# Fitting a minibinder to a cupin domain

Let us begin with a tyrosine on a loop of our target, a cupin domain-containing protein from Alphaproteobacteria. Its ring offered a surface to pack against, and its hydroxyl a hydrogen-bonding partner.

The target: MNLIRKFANEDLHYEYGLDGIRTFPWPGITPPFGGGYCIVRPGTDTLAHVNSPSDEDEMFIAIAGEAEVLLDGTSHRVKQGDIVMIPRGVDHFVRNDTAEPFHFYTIWWSGQDVAAYLAAEGQRAPVAA

The starting 78-residue minibinder: PSSDDPIYEAEIDDYRLQVLAYVKDGATKLSILAEDEDGNRYTLRVDDADGDGDNPDAVRDEVREALRSADLENFRRR

Backbone model:
């Protein structure tokens, strides 16, 4: 089982108006969320959207640089170390108005997927509550 | 990103497009990533499109209108 994946620019895929690497699937480890490392090029906007399915929340963790994050049309300045919590139904995108790339990690999860995961884990863990 | 988005590809007026349609507050919205012949990339939005956005023919005129009325330099900053 590989427990380390090295970052490489050639692994980036352009989607949602950003360059990204999805963390999952990971052989042998299937959590109830998706995630990816994302890079927003200088002077660009990512693709605005509301998450699908409709019960999907998302969190950004800013890694390097700074940018605007727009949440339901309201601009928030976000820099390295900041957390952006994006509840289901919130329209969102990133605007990198700087001369440097903006890096963030994102995690998203569906309420249904979390519920299914917890039900399956209960069947594997027979220890009484 | 999200787990399941209806994104489709199109080519309109020499732009290569990726179009994502979604509903917010009862309105159909289109988010458009456009690439011109020179490889420049732009994002644009249609905030009140007709239809559900899952029919390419239904959204094609909305996308063409957005491209025609756009100031493309301003889209990089908006």

The binder's N-terminal loop lay against that tyrosine, Tyr16, and against target Trp108, Ser52 and Glu56, while its strands covered the target loop from Leu47 to Val50. All structures here, and all verdicts on binding, came from computation rather than measurement. A script chose the substitutions, and each trial was compared with the baseline, the best design up to that point.

## Pro1Leu and Arg41Ser

With Pro1Leu and Arg41Ser in place, the binder was predicted to bind about as well as the baseline. Leucine kept proline's packing on target Tyr16 and Trp108 and reached Glu15, Arg22 and Thr106. Binder Ser41 escaped a nearby positive charge but gave up packing on target Tyr14. Neither substitution was kept.

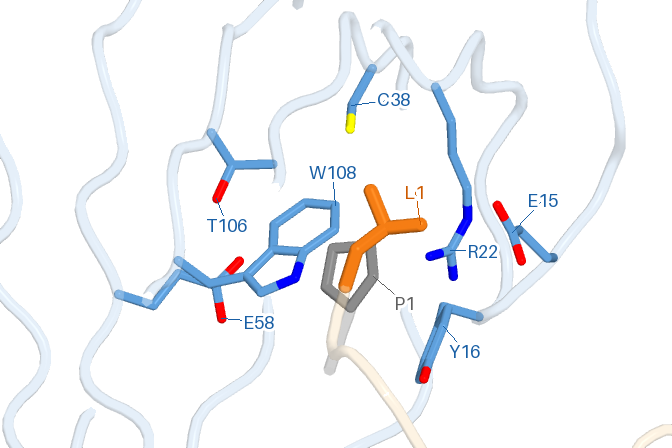
Pro1Leu near target Tyr16 and Trp108, with the old side chain gray, the new one orange and target residues blue. Throughout, dashed lines are the polar contacts of just the one model drawn; a bond that most other predictions lack is treated as absent in the text.

## Lys24Asn and Leu33Val

Given Lys24Asn and Leu33Val, the variant was expected to fall far short of the baseline, and no reliable pose emerged. The lysine had formed a salt bridge with target Asp72, which neutral asparagine cannot do, and the leucine had rested on target Tyr14 and Leu47. Either loss could have mattered.

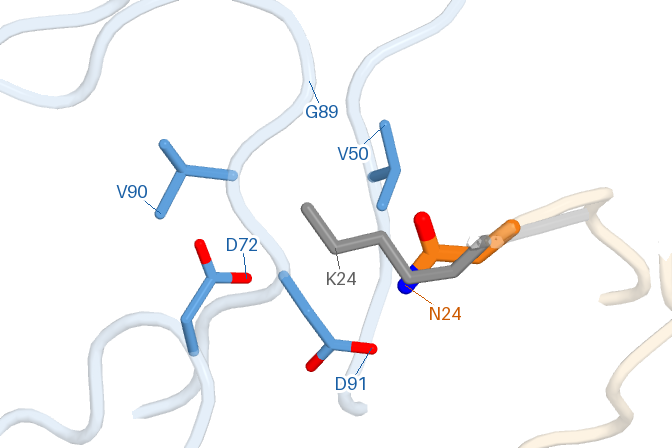
Lys24Asn with target Asp72, Gly89 and Asp91.

## Asp5Asn and Gln18His

In the Asp5Asn and Gln18His variant, predicted recognition of the target improved. Binder Asn5 stayed against target Tyr16, trading a hydrogen bond with it for one to the Val50 backbone; an amide can donate where a carboxylate only accepts. Binder His18 packed on target Tyr14, where glutamine had found no steady partner. The pair entered the baseline.

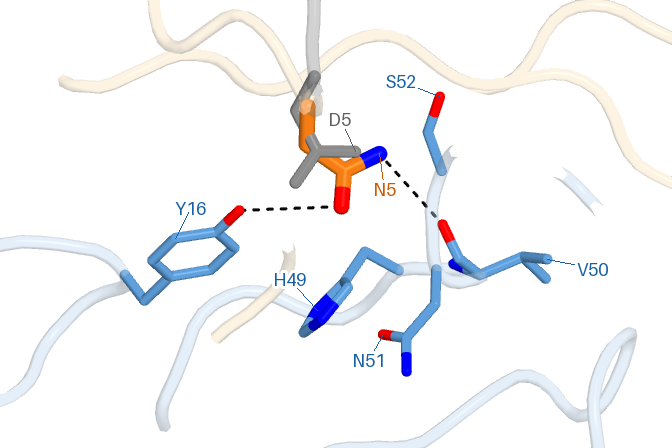
Asp5Asn with target Tyr16 and Val50.

## Ser2Pro and Ser31Tyr

With Ser2Pro and Ser31Tyr, predicted binding was far worse, and the binder could not be placed with confidence. Binder Ser2 had hydrogen-bonded to target Tyr16, Ser52 and Glu56, whereas proline has neither a hydroxyl nor a backbone NH. Binder Ser31 had bonded to the target's Ala48 backbone, where a tyrosine may not have fitted.

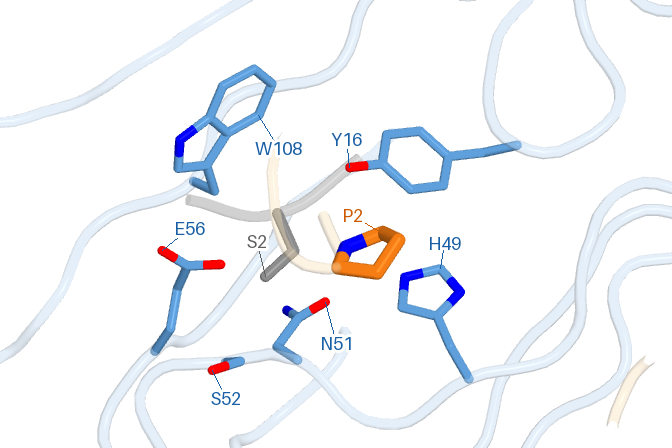
Ser2Pro with target Tyr16, Ser52 and Glu56.

## Ser2Lys and Arg77Tyr

Given Ser2Lys and Arg77Tyr, we would expect weaker binding than the baseline's. Lysine lay against target Trp108 and made none of serine's hydrogen bonds, and binder Ser3 lost its backbone pairing with target Ser52. The tyrosine found new packing on target Gly43 and Thr44, apparently too little to compensate.

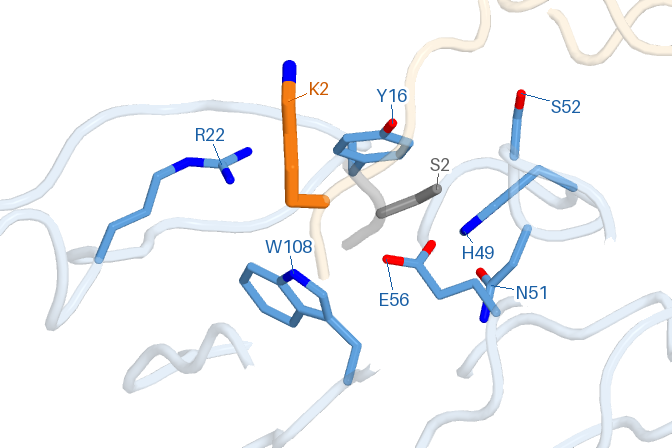
Ser2Lys with target Ser52, Glu56 and Trp108.

## Ser2Leu and Lys24His

In the Ser2Leu and Lys24His variant, modelled recognition was poorer. Leucine replaced serine's polar network with packing on target Tyr16 and His49. Histidine still hydrogen-bonded to target Asp72, but lysine's salt bridge and its bond to the target's Gly89 backbone were gone.

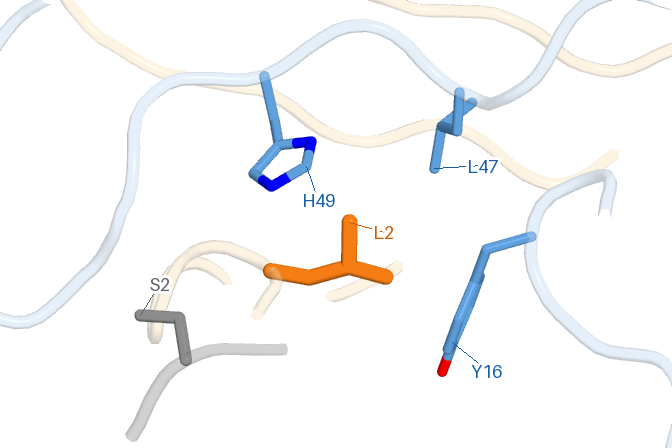
Ser2Leu with target Tyr16, Leu47 and His49, the old binder laid onto the new pose.

## Ile7Leu and Leu20Met

With Ile7Leu and Leu20Met, the binder was predicted to bind less well. Both original side chains had touched target Tyr16 and Leu47. Binder Leu7 only grazed Leu47, while Met20 kept target Tyr16 and His49 but let Leu47 go. The chemistry stayed hydrophobic, so shape was the likely problem.

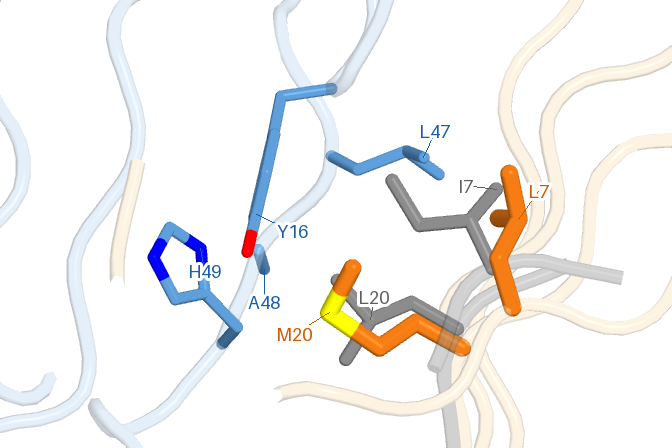
Leu20Met and Ile7Leu with target Tyr16, Leu47 and His49.

## Asn5Asp and Ala58Asp

Given Asn5Asp and Ala58Asp, the variant was expected to trail the baseline. The restored aspartate formed a salt bridge with target Arg22, but sat near the negative Glu15 and lost the bond to the Val50 backbone. Binder position 58 had no steady contact either way. This suggested a preference for Asn5, although an indirect effect of Asp58 remained possible.

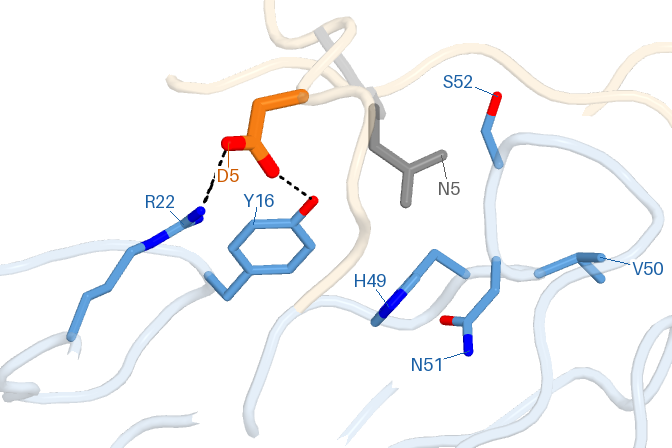
Asn5Asp with target Tyr16, Arg22 and Val50.

## Ser31Gln and Arg45Gln

In the Ser31Gln and Arg45Gln variant, computed recognition was far poorer, with no trustworthy pose. Glutamine could not reproduce arginine's salt bridge with target Asp91. And notice that a larger residue at binder position 31, beside target Leu47 and Ala48, had again accompanied a collapse, perhaps through crowding.

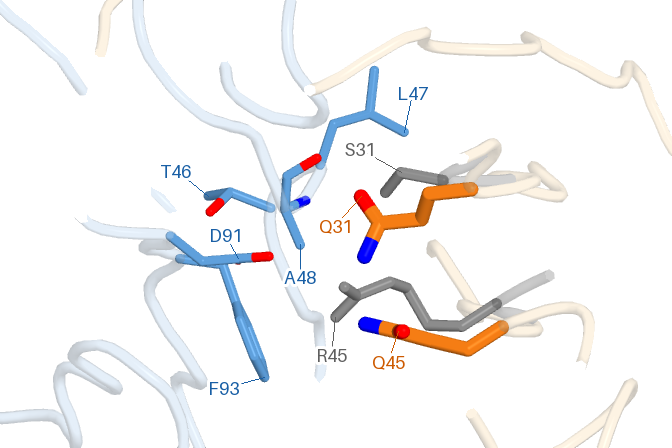
Ser31Gln and Arg45Gln with target Leu47, Ala48 and Asp91, the variant laid onto the earlier design's pose.

## Ser2Thr and Ile7Leu

With Ser2Thr and Ile7Leu, predicted binding fell. Despite its hydroxyl, threonine lost serine's bonds to target Ser52 and Glu56, and neighbouring binder Ser3 also released Glu56. Binder Leu7 touched target Tyr16 but not Leu47. Even an added methyl may have disturbed this loop, though leucine could share the blame.

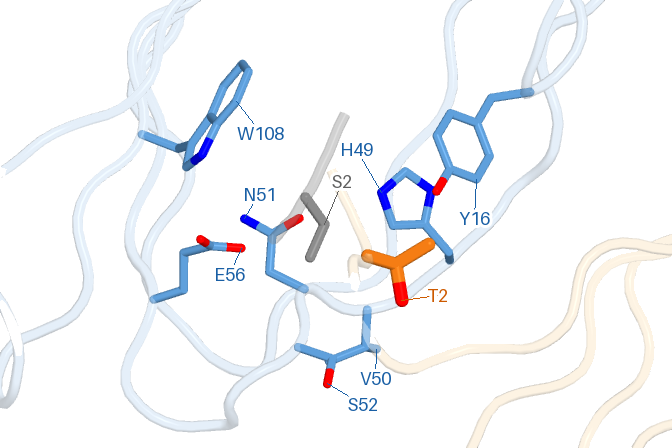
Ser2Thr with target Tyr16, His49, Ser52 and Glu56.

## Asn5Arg and Thr43Ala

Given Asn5Arg and Thr43Ala, the variant was expected to bind more weakly. The pose shifted, and arginine left target Tyr16 and Val50 for Pro53 and a salt bridge with Asp113. Alanine touched target Leu47, where threonine had touched Asp45. The new ion pair seemingly did not repay the loop's disrupted contacts.

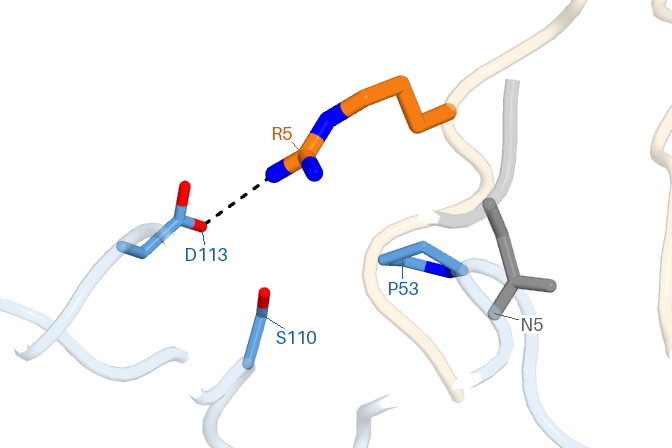
Asn5Arg with target Pro53 and Asp113, the old binder laid onto the new pose.

## Asp4Glu and Ile7Gln

In the Asp4Glu and Ile7Gln variant, predicted recognition surpassed the baseline's. Glutamate preserved the backbone pairing with target Ser52 and extended to Pro53. Glutamine gave up target Leu47, but packed on Glu15 and Tyr16 and hydrogen-bonded to the Tyr16 backbone, which isoleucine's side chain could not do. Both were carried forward.

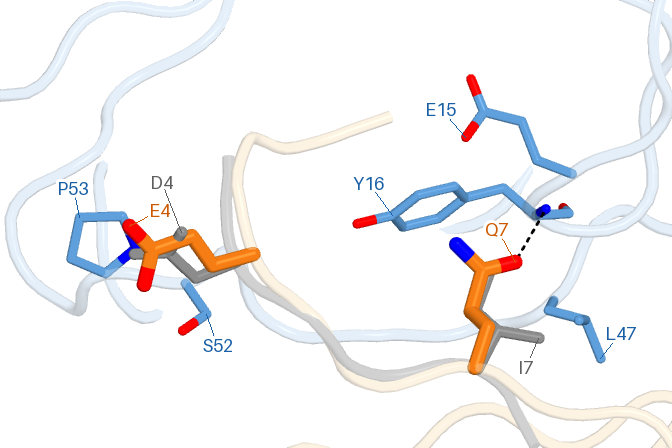
Asp4Glu and Ile7Gln with target Glu15, Tyr16, Ser52 and Pro53.

## Ser3Lys and Glu4Trp

With Ser3Lys and Glu4Trp, modelled binding weakened. Lysine abandoned serine's bonds to target Ser52, Glu56 and Trp108 for Pro53 and Ser54. Tryptophan left Ser52 for target Tyr16, Arg22 and Trp108, while binder Pro1 lost target Tyr16, Leu18 and Cys38. The bulky ring may have displaced the binder's tip.

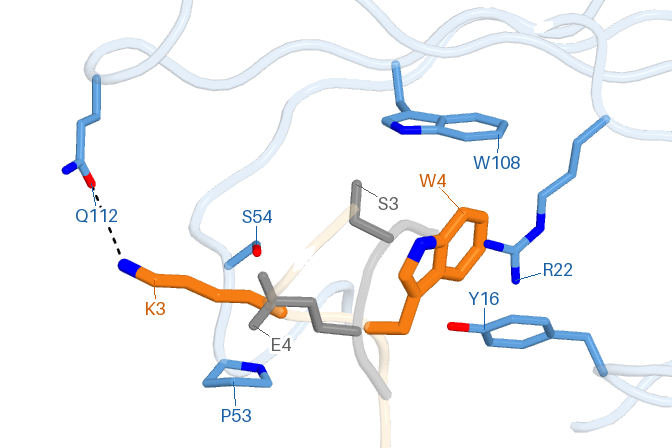
Ser3Lys and Glu4Trp with target Tyr16, Pro53, Ser54 and Trp108, the old binder laid onto the new pose.

## Gln7His and Tyr22Met

Given Gln7His and Tyr22Met, the variant was expected to fall well below the baseline. Histidine held none of glutamine's contacts with target Glu15 and Tyr16. Methionine still covered target His49 and Val50, but lost Ala48 and had no hydroxyl for Asp91. Both positions thus shed hydrogen bonds, plausibly contributing to the large drop.

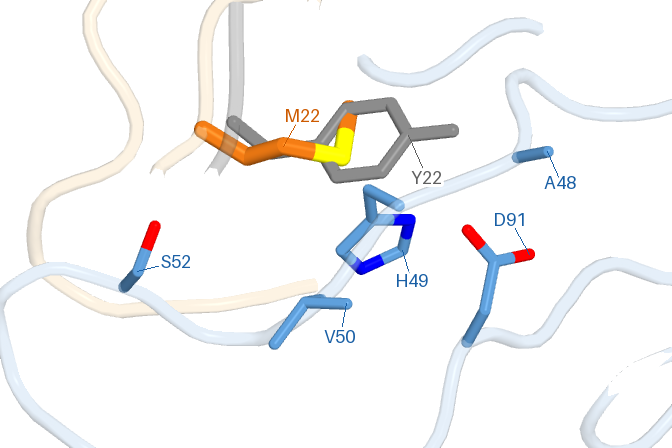
Tyr22Met with target Ala48, His49, Val50 and Asp91.

## Leu17Ala and Leu20Val

In the Leu17Ala and Leu20Val variant, recognition was predicted to improve. Valine kept leucine's partners, target Tyr16, Leu47 and His49, and binder position 17 had no steady contact before or after. Binder Gln7 gained a hydrogen bond to target Glu15, but the contacts did not clearly explain the improvement. This became the baseline.

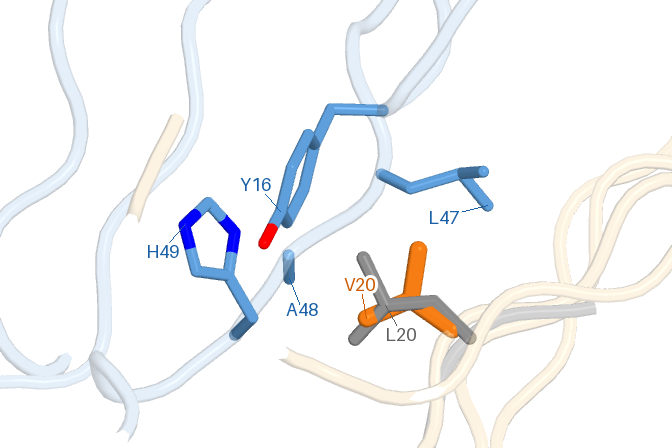
Leu20Val with target Tyr16, Leu47 and His49.

## Pro1Leu and Arg77Asp

With Pro1Leu and Arg77Asp, predicted binding was about unchanged. Leucine kept target Tyr16, Leu18 and Trp108, exchanging Cys38 and Thr106 for Glu15, Arg22 and a backbone bond to Glu58. The aspartate sat near target Asp45, a like charge, where arginine had made no steady contact. The baseline stood.

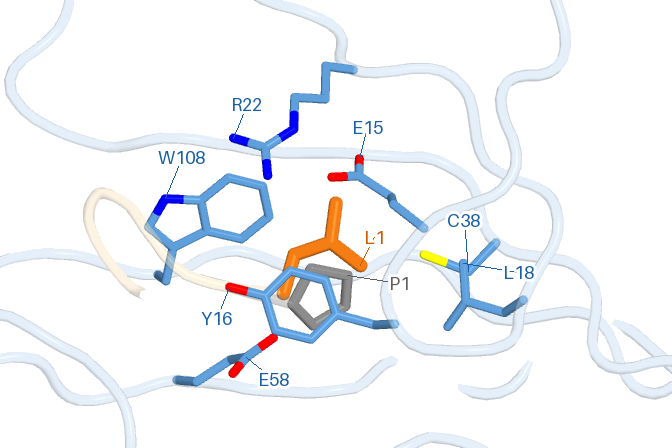
Pro1Leu with target Tyr16, Leu18, Glu58 and Trp108.

## What this target wanted

The best design carried Asp4Glu, Asp5Asn, Ile7Gln, Leu17Ala, Gln18His and Leu20Val. It was predicted to bind far better than the start, through a confidently modelled interface.

Its sequence: PSSENPQYEAEIDDYRAHVVAYVKDGATKLSILAEDEDGNRYTLRVDDADGDGDNPDAVRDEVREALRSADLENFRRR

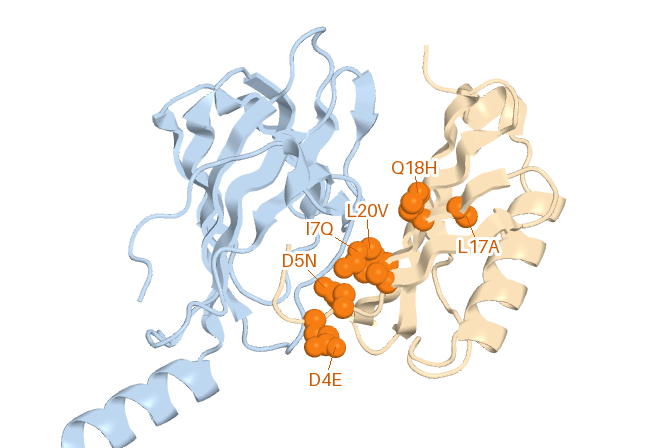
The final complex, with the target pale blue, the binder pale orange and side chains that differ from the start as orange spheres.

So what should we take away? Substitutions always came in pairs, so these single-position lessons are inferences.

In the binder's N-terminal loop, the predictions favored a hydrophobic tip, proline or leucine, against target Tyr16 and Trp108. Behind it, they favored small serines at positions 2 and 3 bonding to target Glu56, and Glu4 pairing its backbone with target Ser52. Neutral amides suited binder positions 5 and 7, packing on target Tyr16 while bonding to the target's backbone.

On the binder's strands, they favored His18 against target Tyr14, a compact Val20 among target Tyr16, Leu47 and His49, and Tyr22 reaching over target Val50 to Asp91. Binder Lys24 and Arg45 supplied positive charges for target Asp72 and Asp91, and little Ser31 fitted against the target's Ala48 backbone.

The predictions argued against replacing either Ser2 or Ser31, putting bulk at positions 3 and 4 or charge at position 5, and giving up the Tyr22 hydroxyl or those salt bridges. Above all, they favored keeping the existing hydrogen bonds over trading them for new packing.